Nanobody design against a DUF86 domain-containing protein from Thermoproteaceae

Target sequence: MARIRALAEYAAKLTAYLDGVVKRGYDLADWDDLMAILHALQLQAQALVDAAQRAASLLGEPAQTYAEAGESLFRRGVFDAEDLRLYRSIVGFRNVVVCGYASVDAARVDEILRTGLYRKVLALIDKIARALPDPQ

Starting nanobody, numbered sequentially along its chain: QVKLQQSGGGLVQPGGSLRLSCAASESIEGFKSVGWYRQAPGNQRELVATIRGGGTIEYADSVKGRFTISRDNAKNTVYLQMNNLEPGDTAVYYCNLVALPFYGSDEDYWGQGTQVTVSS

All structures and binding effects here are computed estimates that only experiments could confirm.

1. The first candidate combines G54D in CDR2 with Y103V in CDR3. Binder Gly54 grazes target Arg114 and Thr115, while binder Tyr103 rests against target Gly92, Phe93 and Val96. Predicted affinity increases, and this becomes the working design. Asp54 forms a salt bridge with target Arg114, and Val103 sits against target Ser89, Gly92 and Phe93. Elsewhere, binder Val2 meets target Glu82, and binder Glu26 loses its salt bridge to target Arg85. The new charge pair, the compact valine or both may be responsible.

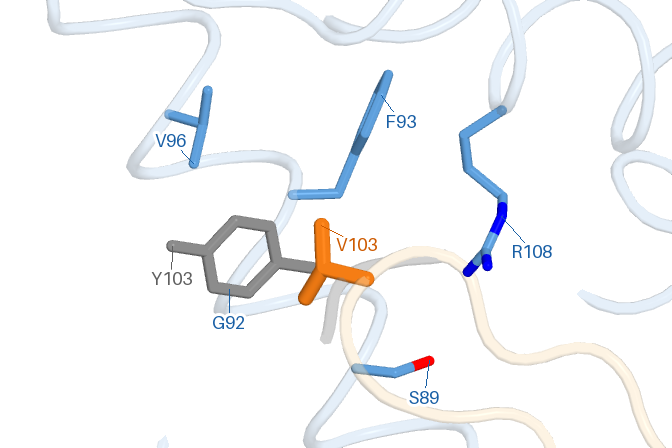
Y103V, with the old side chain in gray, the new one in orange, and target Ser89, Gly92, Phe93, Val96 and Arg108 in blue. These views use one predicted model apiece and draw its polar contacts as dashes; the description keeps to bonds found in a majority of the models.

2. D54W replaces the aspartate paired with target Arg114, and P101T replaces a CDR3 proline whose backbone hydrogen-bonds to target Arg108. Predicted affinity is much lower, and no reliable binding pose emerges. Losing the charge pair or the proline's rigidity could explain this.

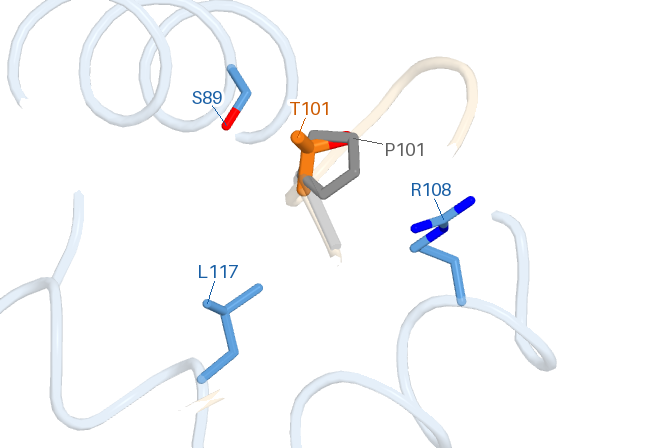
P101T with target Ser89, Arg108 and Leu117.

3. G53Q alters a CDR2 glycine that skims target Arg114 and Thr115, while V103R replaces the valine against target Ser89, Gly92 and Phe93. The pair is computed to be strongly unfavorable. The complex cannot be modelled with confidence, but glutamine may crowd CDR2, and arginine may suit the uncharged patch poorly.

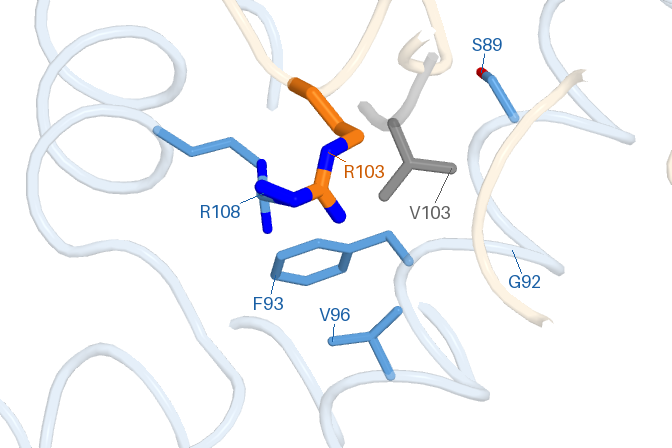
V103R near target Ser89, Gly92 and Phe93.

4. This candidate carries E26S and Y109Q. In CDR1, Glu26 lies against target Glu82, close to the similarly negative Asp80 and Asp83. In CDR3, Tyr109 lightly contacts target Glu82 and Arg85. Predicted affinity decreases sharply, leaving the pose uncertain. Relieving charge repulsion ought to help, so the tyrosine may matter more than its contacts suggest, though neither change is isolated.

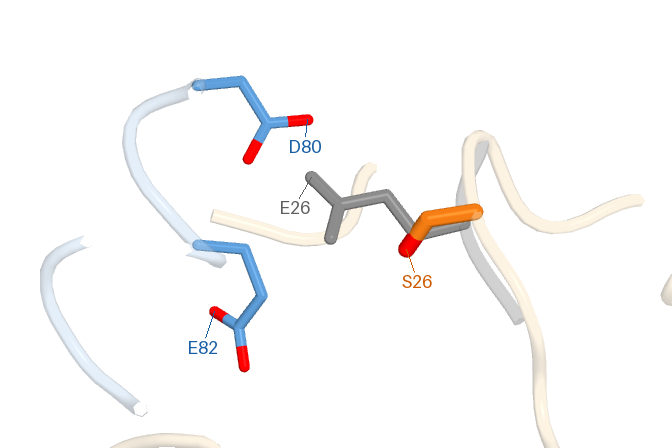
E26S, overlaid on the earlier pose, with target Asp80 and Glu82.

5. F31R replaces a CDR1 phenylalanine that just reaches target Thr115, and Y109H replaces the tyrosine beside target Glu82 and Arg85. Predicted affinity is far lower, with no dependable pose. Such marginal contacts do not explain the loss, although either aromatic ring might support the binder's own loops.

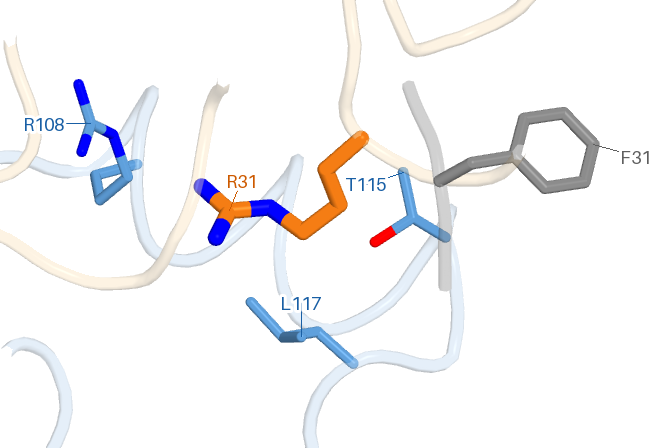
F31R with target Arg108, Thr115 and Leu117.

6. E26M and G30F both lie in CDR1, where Glu26 faces the acidic patch around target Glu82 and Gly30 shares a backbone-to-backbone hydrogen bond with target Thr115. Predicted affinity decreases. Met26 still touches Glu82, and Phe30 lies against target Gly116, Leu117, Arg119 and Lys120. However, the Thr115 bond disappears, as do the backbone hydrogen bond from binder Glu29 to target Lys120 and binder Val2's contact with Glu82. The added packing may not repay these losses.

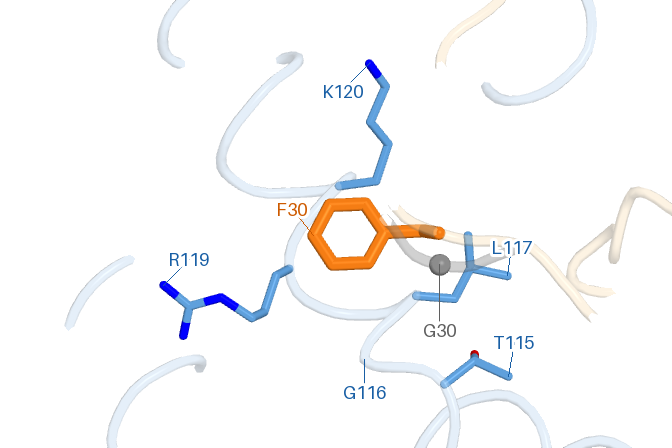
G30F among target Thr115, Gly116, Leu117, Arg119 and Lys120.

7. E107V removes a CDR3 glutamate that forms a salt bridge with target Arg85. Predicted affinity is essentially unchanged, and the working design keeps Glu107. Valine only brushes Arg85, suggesting that the bridge adds little net benefit, as is common for charge pairs exposed to water.

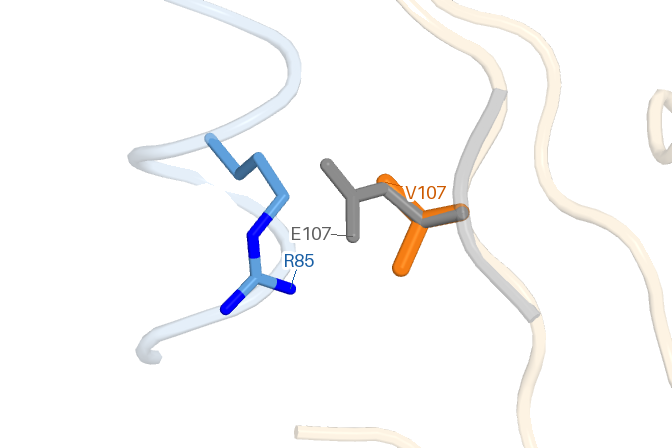
E107V beside target Arg85.

8. L100V shortens a CDR3 leucine nestled among target Arg108, Glu111, Thr115 and Leu117. This single change is computed to be highly unfavorable, and the binder cannot be placed reliably. Valine is also hydrophobic but branches closer to the backbone, so leucine's reach and shape probably matter.

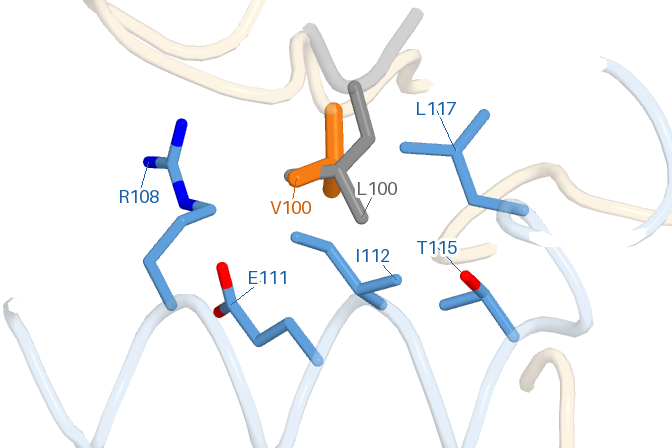
L100V with target Arg108, Glu111, Ile112, Thr115 and Leu117.

9. D54G removes the aspartate paired with target Arg114, and Y109K replaces the tyrosine bordering target Glu82 and Arg85. Predicted affinity decreases greatly, without a trustworthy pose. The starting design has a modelled interface with Gly54, which casts some suspicion on the lysine, but the lost acid may also contribute.

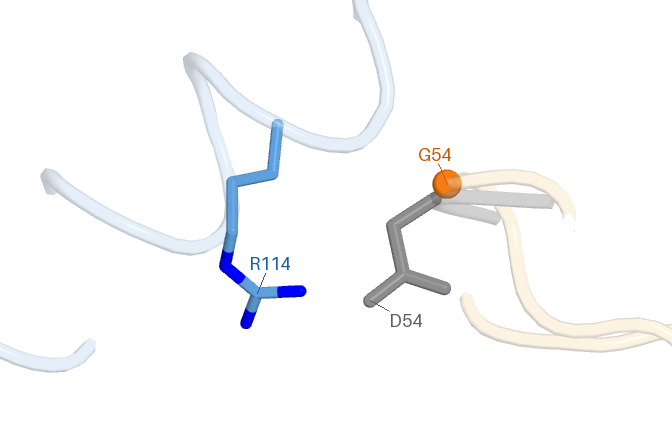
D54G, overlaid on the earlier pose, beside target Arg114.

10. G53S adds a small side chain where the binder skims target Arg114 and Thr115. Predicted affinity is much lower, and the pose is unresolved. Since serine alone has this effect, the position probably lacks room or needs a backbone conformation that only glycine adopts easily.

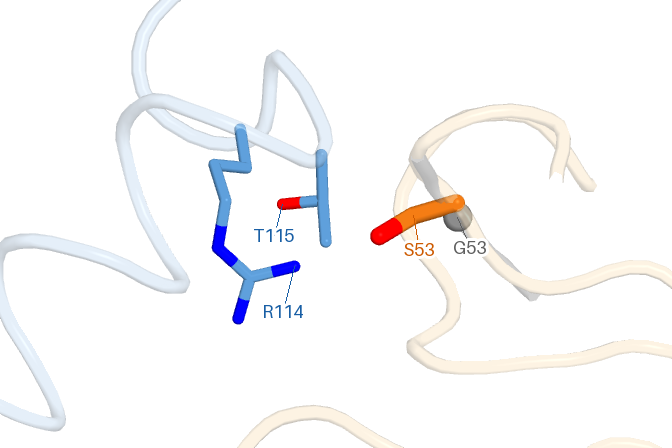
G53S, overlaid on the earlier pose, with target Arg114 and Thr115.

11. G53Y replaces the same glycine near target Arg114 and Thr115, while Y109N removes the ring near target Glu82 and Arg85. The combination is computed to be very unfavorable and yields no convincing complex. Given the serine result, losing Gly53 could suffice, so the effect of Asn109 is unknown.

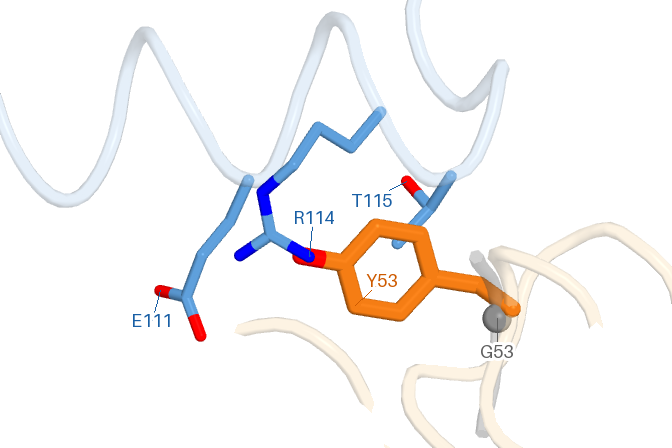
G53Y, overlaid on the earlier pose, with target Glu111, Arg114 and Thr115.

12. P101Y replaces the CDR3 proline whose backbone hydrogen-bonds to target Arg108. Predicted affinity is higher, and the change joins the working design. Tyr101 keeps that bond, lies along target Glu82, Arg85, Leu86 and Ser89, and hydrogen-bonds to Glu82. The gain likely comes from a ring that covers helix surface beyond proline's reach and carries a hydroxyl suited to the acid.

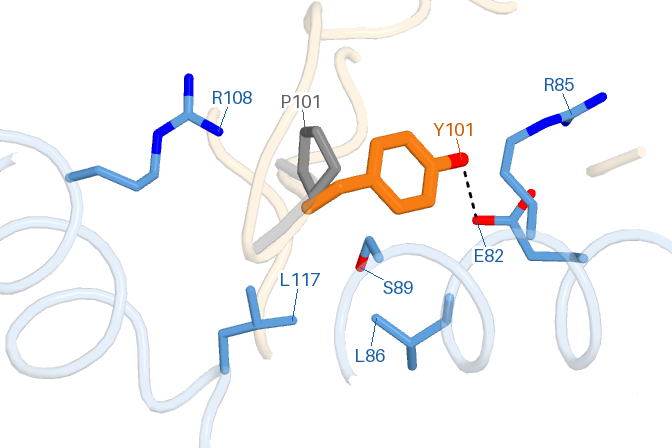
P101Y with target Glu82, Arg85, Leu86, Ser89 and Arg108.

13. K32L removes the CDR1 lysine that forms a salt bridge with target Glu111, and V103I enlarges the valine against target Ser89, Gly92 and Phe93. Predicted affinity decreases steeply, and no pose is well supported. Losing the salt bridge is the more drastic chemical step, but crowding by isoleucine cannot be excluded.

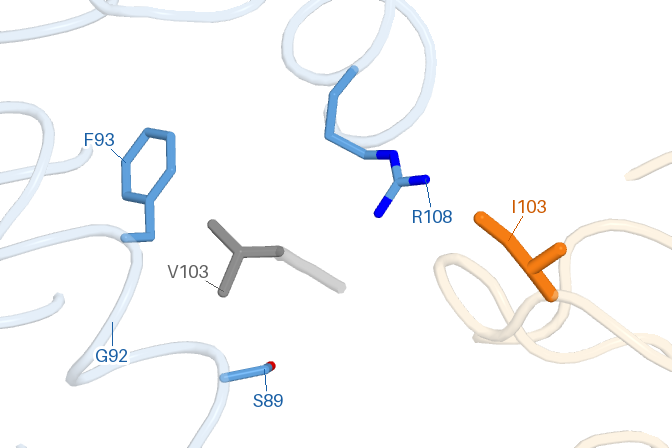
V103I, overlaid on the earlier pose, near target Ser89, Gly92 and Phe93.

14. Y101L replaces the tyrosine along target Glu82, Arg85, Leu86 and Ser89, while V103Y restores the original residue where valine meets target Ser89, Gly92 and Phe93. Predicted affinity is far lower. Leu101 retains contact with Leu86 and Ser89 and the backbone bond to target Arg108, but loses Glu82 and Arg85. Tyr103 adds target Val96, and binder Val2 leaves Glu82. The lost Tyr101 contacts are a plausible cause, possibly compounded by bulk at 103.

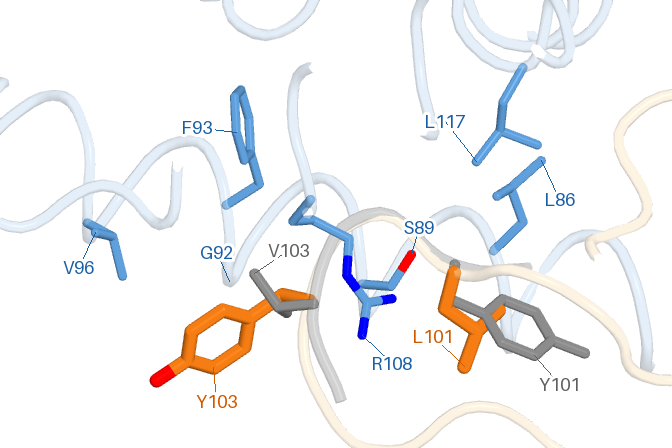
Y101L and V103Y with target Leu86, Ser89, Gly92, Phe93, Val96 and Arg108.

15. F31V shrinks the CDR1 phenylalanine that grazes target Thr115 and Lys120, and D106N neutralizes a CDR3 aspartate paired with target Arg108. Together they are computed to be favorable, and both enter the working design. Val31 remains peripheral, Asn106 only brushes Arg108, and the charge of binder Glu26 is no longer close to that of target Glu82. Reduced repulsion may help, but the contacts do not clearly explain the gain.

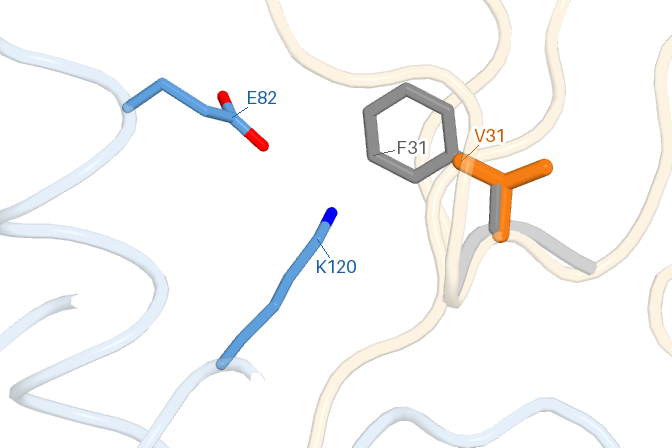
F31V with target Glu82 and Lys120.

16. G53L replaces the glycine next to target Arg114 and Thr115, and L100E replaces the leucine against target Glu111, Thr115 and Leu117. Predicted affinity is much lower, with no credible pose. Both positions are sensitive to single changes, and glutamate would probably put a negative charge beside Glu111 while giving up hydrophobic contact.

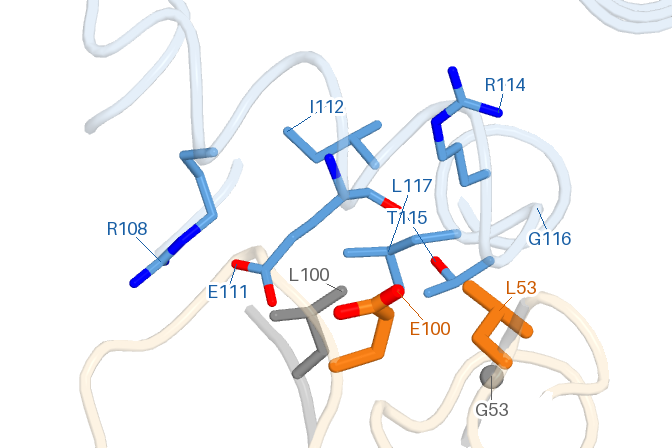
L100E and G53L, overlaid on the earlier pose, with target Glu111, Arg114, Thr115 and Leu117.

The best design is candidate 15, which carries F31V, G54D, P101Y, Y103V and D106N. Its predicted affinity is much higher than the starting design's, and its interface is modelled with confidence.

Final sequence: QVKLQQSGGGLVQPGGSLRLSCAASESIEGVKSVGWYRQAPGNQRELVATIRGDGTIEYADSVKGRFTISRDNAKNTVYLQMNNLEPGDTAVYYCNLVALYFVGSNEDYWGQGTQVTVSS

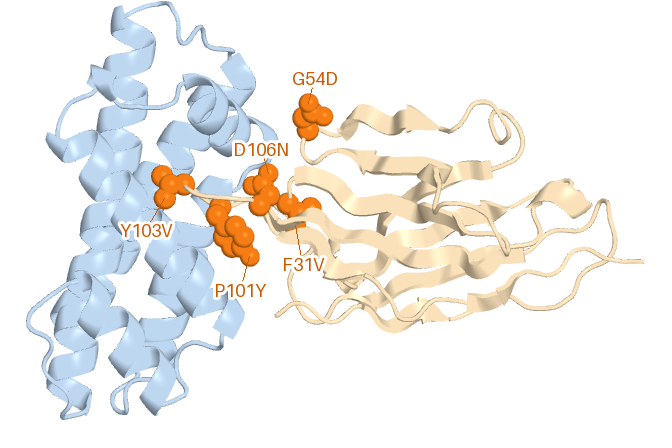
The final complex, with the target in pale blue, the binder in pale orange and the side chains that differ from the start as orange spheres.

The predictions favor an interface carried by hydrophobic and aromatic CDR3 residues lying against the target's helices. Single changes support leucine at binder position 100 and tyrosine at 101. Binder Phe102, never varied, sits among target Leu86, Ser89, Ile90, Phe93, Ile112, Leu117 and Val121 and appears to be the central anchor. A compact valine fits at 103, although it is never tested alone. The backbones of binder Tyr101 and Gly104 hold target Arg108.

Around this core, the predictions favor glycine at 53 and retain complementary charges: binder Lys32 pairs with target Glu111, and binder Asp54 lies against target Arg114, though without a salt bridge in the final model. The salt bridges from binder positions 106 and 107 appear dispensable. Binder Tyr109 ends up hydrogen-bonded to target Glu82, and every candidate replacing it has much lower predicted affinity, always alongside another change.

The predictions argue most directly against adding a side chain at 53 or shortening Leu100. More tentatively, they disfavor bulk at 30, charge at 100 or 103, and removal of Lys32 or Tyr109.